The binder covered a largely helical surface of a DUF1904 domain-containing protein from Shewanella. One target helix presented a patch of alanines and an isoleucine, bordered by charged residues at one end and a loop at the other, while a second helix added a strip rich in aspartate and glutamate. Against this surface, a minibinder of 92 residues was changed one substitution at a time, each step starting from the best design so far, termed the template. All structures were computed models, and the binding outcomes were predictions drawn from them rather than measurements.

Target sequence: MPHLRIRGLASDAVARLSRELPARLAAITATEVSSYTMEWIPSQFFQQGEACQPLVMVEVLWFQRNESTQDDMEACIREHLLAETQLSVAVIFIGLDKRGYYRDGRHF

Starting binder sequence: HHLSAPGKKQQKKVLKLLRRILKTIRRAVKKLSLKALKAAYQRFFTNLRLNSRYLTRAQRSELQDEAAKLVQEFFARRKAALAAGGKVPDDD

Backbone model:
Amino acid sequence: MPHLRIRGLASDAVARLSRELPARLAAITATEVSSYTMEWIPSQFFQQGEACQPLVMVEVLWFQRNESTQDDMEACIREHLLAETQLSVAVIFIGLDKRGYYRDGRHF
Amino acid sequence: HHLSAPGKKQQKKVLKLLRRILKTIRRAVKKLSLKALKAAYQRFFTNLRLNSRYLTRAQRSELQDEAAKLVQEFFARRKAALAAGGKVPDDD
Repeated sequence: MPHLRIRGLASDAVARLSRELPARLAAITATEVSSYTMEWIPSQFFQQGEACQPLVMVEVLWFQRNESTQDDMEACIREHLLAETQLSVAVIFIGLDKRGYYRDGRHF
Repeated sequence: HHLSAPGKKQQKKVLKLLRRILKTIRRAVKKLSLKALKAAYQRFFTNLRLNSRYLTRAQRSELQDEAAKLVQEFFARRKAALAAGGKVPDDD
């Protein structure tokens, strides 16, 4: 059930990524592509009081897997995002409890 | 992306290994075994990541596409088997 939040890209770049990246990640996790959601997050970064854009940030909300799978996920995400940006790509994994995630009144 | 003569030899070895693992994945798809699928996919992507320096962007993209197709085929076939009243391996 991974959910991706992407900051630091234009919304059309995230739309393009949604064509292939979820399916390639679903292969890594050996899960259905329909379990993936991808969200563009408009954002503004700041440093020392000034607007800047230091990197692209991807947050992956998921049910935690082993470190090898996590490394494969990061590499895949970074490879695809680098087709859309010249900035550094940060990937953050946020492990969720299944019991805390509800969809349509049912938890995992 | 450039490769020396030893690098091209290593590329052929990596491609041969990844293609062998894809055959294992195809077997797991035919058996509808989620456990076998997960094991083979983990091995496939670990090797793809660790050896990416020996592969072109086009080769990595092709391999990722094949892997994506096979996992979607697996779940489509698993759903169809369950809808037809059949049983699938209890691998979770």

The starting binder engaged the target through its second and third helices. Binder residues Lys38, Tyr41, Phe45, Ala68 and Val71 lay over the nonpolar patch formed by target Ala23, Ala27, Ile28 and Ala30, while binder Gln72 and Phe75 met the adjoining loop. Salt bridges joined binder Arg49, Arg60, Asp65 and Lys79 to target Asp72, Glu79, Arg24 and Glu32, respectively.

## Step 1: F75H

In mutant F75H, predicted target binding was preserved. Phe75, on the binder's third helix, had rested against the target loop at Ala30, Thr31 and Glu32. Histidine stayed against Thr31 and Glu32 and formed a hydrogen bond to the backbone of Ala30, while binder Gln72 gained one to the backbone of target Thr31. These polar contacts may have compensated for a smaller, less hydrophobic ring. The starting design remained the template.

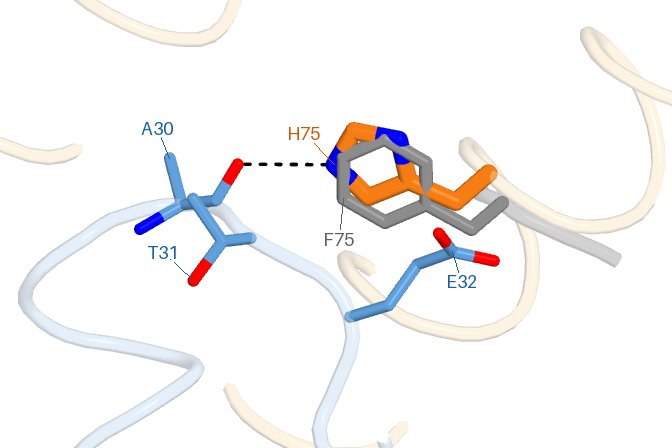
F75H beside target Ala30, Thr31 and Glu32, with the old side chain in gray, the new one in orange and target residues in blue. Throughout, dashed lines are the polar contacts of just the one model drawn; the discussion ignores those that don't recur across predictions.

## Step 2: R57W

The R57W form of the binder was predicted to grip the target far less tightly. Arg57, early in the binder's third helix, had only grazed target Glu79 and Ala83, and the tryptophan variant could not be placed on the target with confidence. Losing a positive charge near the acidic strip, or adding a bulky ring there, may have been responsible, but no reliable new contacts were available to tell. The substitution was discarded.

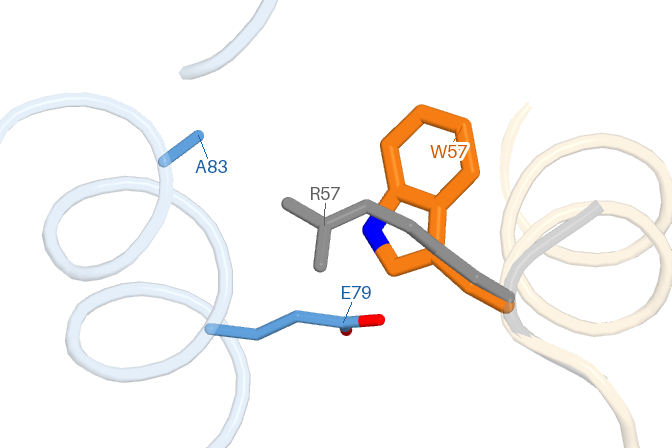
R57W laid onto the pose of the earlier design, with target Glu79 and Ala83.

## Step 3: T46R

The binder bearing T46R outperformed the template by a wide margin in the predictions. Thr46, on the binder's second helix, had formed a hydrogen bond to target Ser68. Arginine made only glancing contact with target Ser68 and Asp72, and binder Gln72 lost its packing against target Val33. The contacts therefore did not explain the gain, although a long, positively charged side chain plausibly suited the acidic surface nearby. T46R was carried forward as the new template.

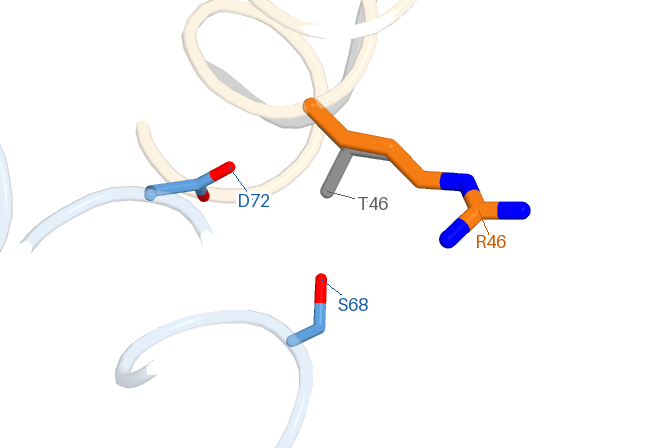
T46R shown with target Ser68 and Asp72.

## Step 4: T56S

Variant T56S had a computed target affinity similar to that of the template. Position 56 lay in the loop between the binder's second and third helices, where neither threonine nor serine made lasting contact with the target. Serine kept the hydroxyl and shed only a methyl group, which presumably left the loop much as it was. The substitution was not retained.

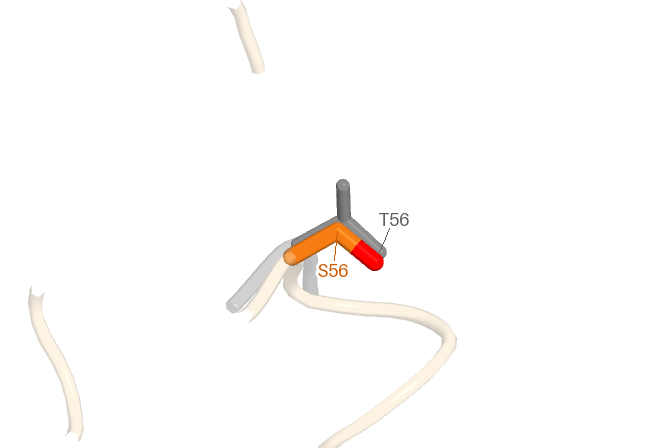
T56S in the binder, with no target residue close enough to be drawn.

## Step 5: K38A

In mutant K38A, predicted target binding was greatly diminished. Lys38, on the binder's second helix, had lain against target Ala30, which alanine scarcely reached. New hydrogen bonds appeared from binder Gln64 to target Arg24 and from binder Gln72 to the target backbone at Thr31 and Val33, yet they did not offset the change. The lysine's long hydrocarbon stem probably provided useful cover for Ala30, though its charge may also have mattered. Lys38 was kept.

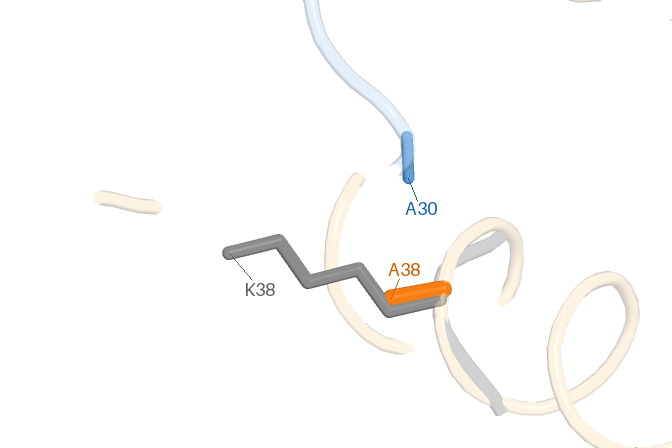
K38A shown with target Ala30.

## Step 6: L50K

The L50K form was expected to hold the target less tightly than the template. Neither leucine nor lysine at this site on the binder's second helix touched the target consistently, and the only contact change was renewed packing of binder Gln72 against target Val33. The interface thus offered no explanation. One possibility was that leucine helped support the binder's own helices in a way that a charged residue could not. The template was unchanged.

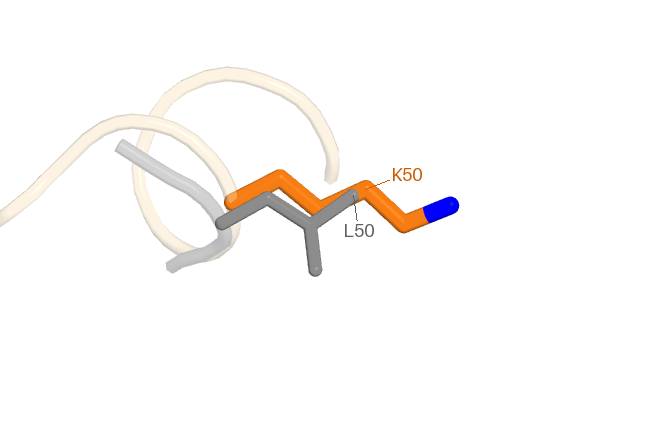
L50K in the binder, with no target residue near enough to appear.

## Step 7: K38R

The binder bearing K38R performed like the template in the predictions. Arginine preserved the packing that lysine had made against target Ala30, while bringing its positive charge close to target Arg65. Taken with K38A, this suggested that binder position 38 benefited from a long, basic side chain, and that any repulsion from Arg65 was small or balanced by other effects. Lysine stayed in the template.

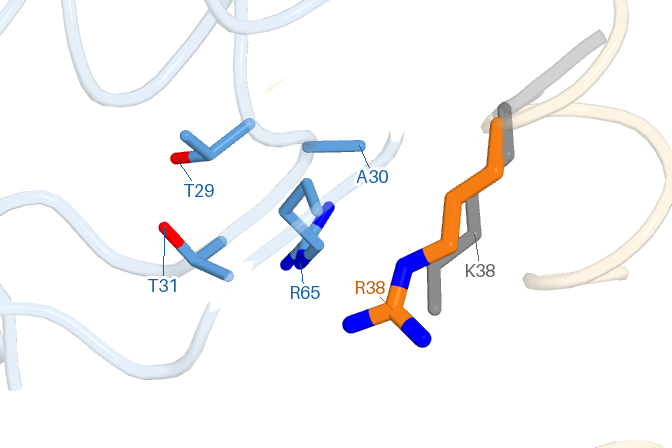
K38R alongside target Thr29, Ala30, Thr31 and Arg65.

## Step 8: S61D

For variant S61D, predicted target affinity was far lower than for the template. Ser61, on the binder's third helix, had been hydrogen-bonded to target Arg24. Aspartate formed a salt bridge with that arginine but also approached the negative charge of target Glu79. Elsewhere, binder Gln72 gained packing against target Val33 and a hydrogen bond to its backbone. Repulsion from Glu79, perhaps with the cost of stripping water from a carboxylate, appeared to outweigh these additions. Serine was retained.

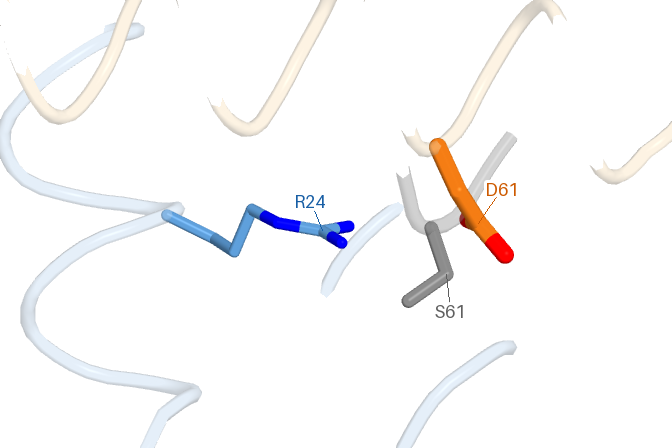
S61D shown with target Arg24.

## Step 9: Y41A

In mutant Y41A, predicted target binding was greatly enhanced. Tyr41, on the binder's second helix, had pressed against target Ala27, whereas alanine made only marginal contact with it. At the same time, binder Leu37 came to rest on target Ala30, and binder Gln72 regained its packing against target Val33. Removing the large ring may have let the binder settle more comfortably over the alanine patch, so that neighboring residues fitted better. Y41A joined T46R in the new template.

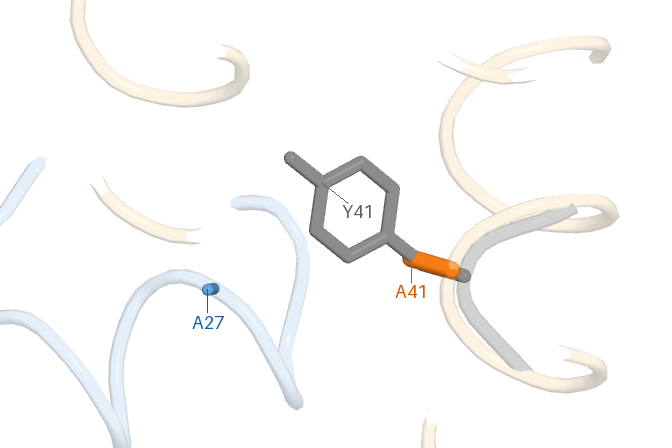
Y41A shown with target Ala27.

## Step 10: R53Q

The R53Q form was predicted to grip the target about as tightly as the template. Position 53, late in the binder's second helix, made no persistent target contact as either arginine or glutamine. Its positive charge therefore seemed dispensable, suggesting that any benefit of charge against this target depended on where it was placed. The substitution was not carried forward.

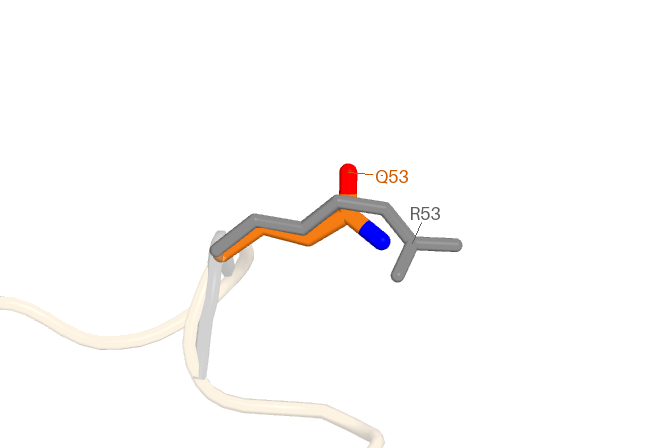
R53Q in the binder, with no target residue within drawing distance.

## Step 11: Q72I

The binder bearing Q72I roughly matched the template in predicted binding. Gln72, on the binder's third helix, had leaned on target Val33, and isoleucine did the same. Although a branched hydrocarbon is a natural partner for valine, it brought no evident advantage, possibly because this contact was too exposed to reward greater hydrophobicity. Glutamine remained in place.

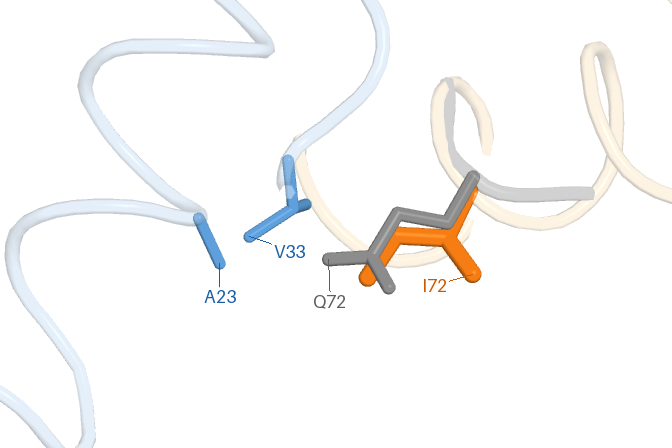
Q72I alongside target Ala23 and Val33.

## Step 12: V71Y

Variant V71Y had a much lower computed affinity than the template. Val71, on the binder's third helix, had sat against target Ala27. Tyrosine reached both Ala27 and Ala30, and binder Ala68 gained contact with target Arg24. However, binder Leu37 lost its hold on target Ala30, and a hydrogen bond present in the template between the backbone of binder Arg46 and target Asp72 disappeared. The large ring probably gained its own contact by displacing the binder's second helix. Valine was kept.

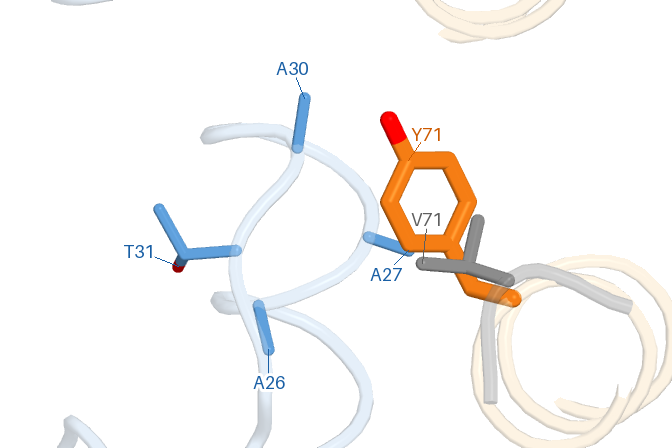
V71Y with target Ala26, Ala27, Ala30 and Thr31.

## Step 13: Q72M

In mutant Q72M, modeled target binding was essentially preserved. Methionine lay against target Val33, as glutamine and isoleucine had done. Because polar, branched and flexible nonpolar side chains all behaved alike, binder position 72 appeared tolerant of varied chemistry, at least among residues of moderate size. The template again kept glutamine.

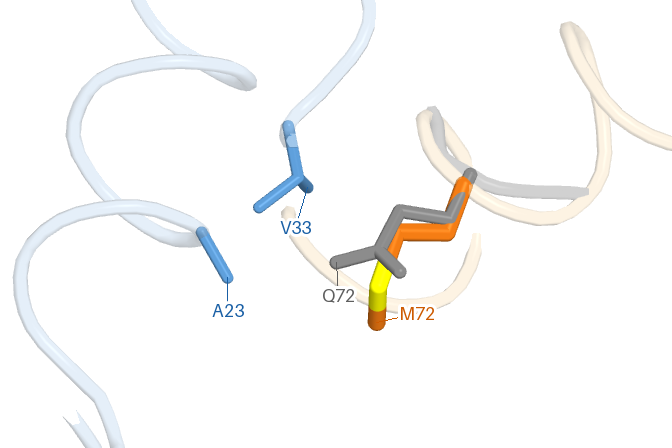
Q72M alongside target Ala23 and Val33.

## Step 14: A68W

The A68W form was predicted to hold the target much less tightly. Ala68, on the binder's third helix, had fitted against target Ala23. Tryptophan spread across target Ala23 and Ala27 and formed a hydrogen bond to the Ala23 backbone, but the wider interface changed with it. Binder Arg49 lost its packing against target Ala75, binder Arg60 its salt bridge with target Glu79, and binder Ser61 its hydrogen bond to target Arg24. Binder Gln42 gained a hydrogen bond to target Asn66, while binder Lys38 came near the like charge of target Arg65. The indole ring probably acted as a wedge where the helices had approached closely, and the substitution was rejected.

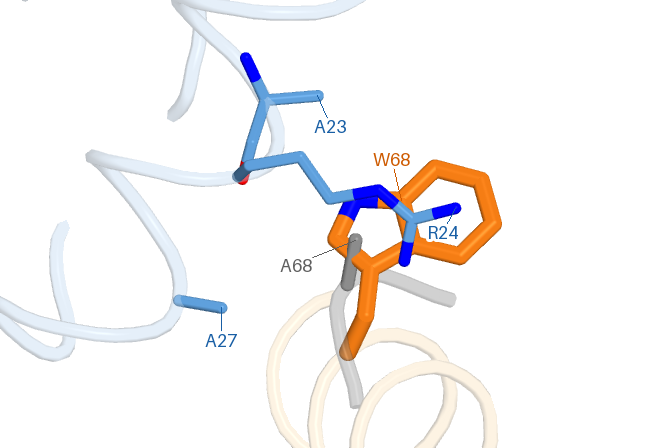
A68W with target Ala23, Arg24 and Ala27.

## Step 15: R20K

The binder bearing R20K was computed to perform on a par with the template. Position 20 belonged to the binder's first helix, outside the binding face, and neither side chain maintained contact with the target. Exchanging one basic residue for another there presumably disturbed little. The substitution was not adopted.

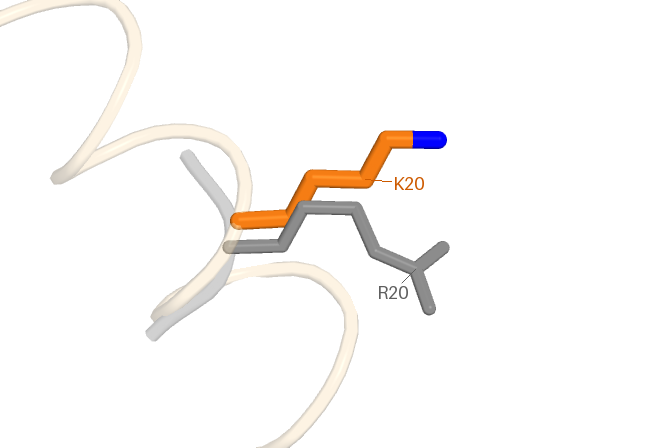
R20K in the binder, with no target residue close enough to be shown.

## Step 16: F45M

For variant F45M, predicted target affinity was lower than for the template. Phe45, on the binder's second helix, had spanned both target helices by touching Ala27, Ile28 and Asp72. Methionine kept the contacts with Ala27 and Ile28 but no longer reached Asp72. Binder Leu37 also parted from target Ala30, and the backbone of binder Arg46 lost its hydrogen bond to target Asp72. The broad, rigid ring seemed to seat this helix better than a flexible chain did, and phenylalanine was retained.

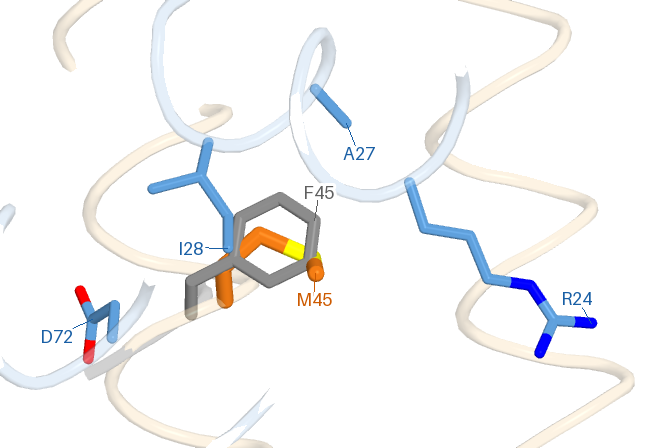
F45M with target Arg24, Ala27, Ile28 and Asp72.

## Step 17: R49K

In mutant R49K, predicted target binding was sharply diminished. Arg49, on the binder's second helix, had lain along target Asp71, Asp72 and Ala75 and formed a salt bridge with Asp72. Lysine kept the salt bridge and the Ala75 contact but lost the packing against the aspartates, and the backbone hydrogen bond from binder Arg46 to target Asp72 also vanished. Positive charge alone thus appeared insufficient, with the flat guanidinium group probably fitting the acidic surface better than a compact amine. Arginine was kept.

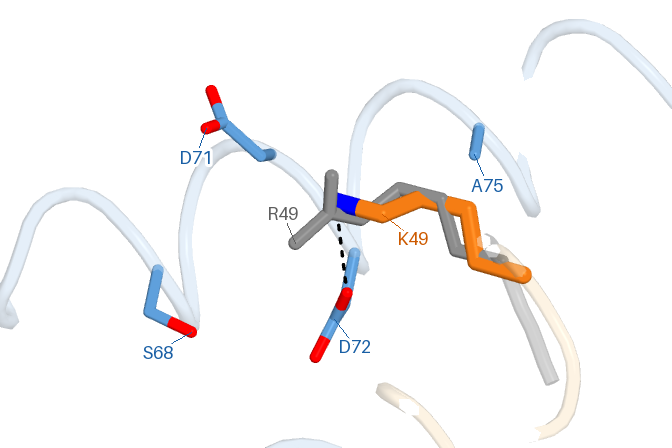
R49K with target Ser68, Asp71, Asp72 and Ala75.

## The resulting design and the target's preferences

The best design overall carried Y41A and T46R, and it was predicted to bind far better than the starting binder, with a confidently modeled interface.

Final binder sequence: HHLSAPGKKQQKKVLKLLRRILKTIRRAVKKLSLKALKAAAQRFFRNLRLNSRYLTRAQRSELQDEAAKLVQEFFARRKAALAAGGKVPDDD

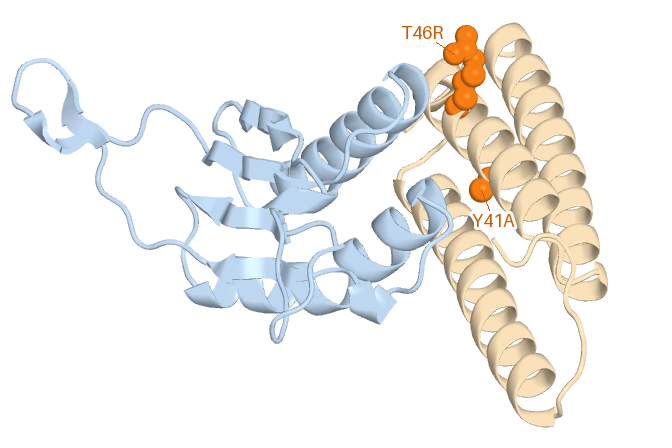
The whole final complex, with the target in pale blue, the binder in pale orange and the side chains changed by Y41A and T46R as orange spheres.

Over the target's alanine patch, the predictions favored a close fit with little excess bulk. Alanine at binder positions 41 and 68 and valine at 71 each fared far better than the large aromatic residue compared with it. Phenylalanine was nevertheless preferred to methionine at binder position 45, where it bridged the target helices. Target Ala30 was covered by binder Leu37 and by a long, basic side chain at position 38, either lysine or arginine.

Along the acidic strip, the predictions favored arginine at binder positions 46 and 49, and lysine was a poor replacement at 49. Neutral serine was preferred to aspartate at binder position 61, between target Arg24 and Glu79. Binder Arg60, Gln64 and Asp65 completed this polar network, although none was varied. Near the target loop there was more freedom, with isoleucine or methionine tolerated at binder position 72 and histidine at 75.

The changes to avoid, as far as the models indicated, were large rings at binder positions 41, 57, 68 and 71, shortening Lys38 to alanine, a negative charge at 61 and lysine in place of Leu50. Added contacts at a substituted residue were a poor guide to predicted binding, which seemed to depend more on keeping both binder helices seated across the nonpolar patch and the acidic strip.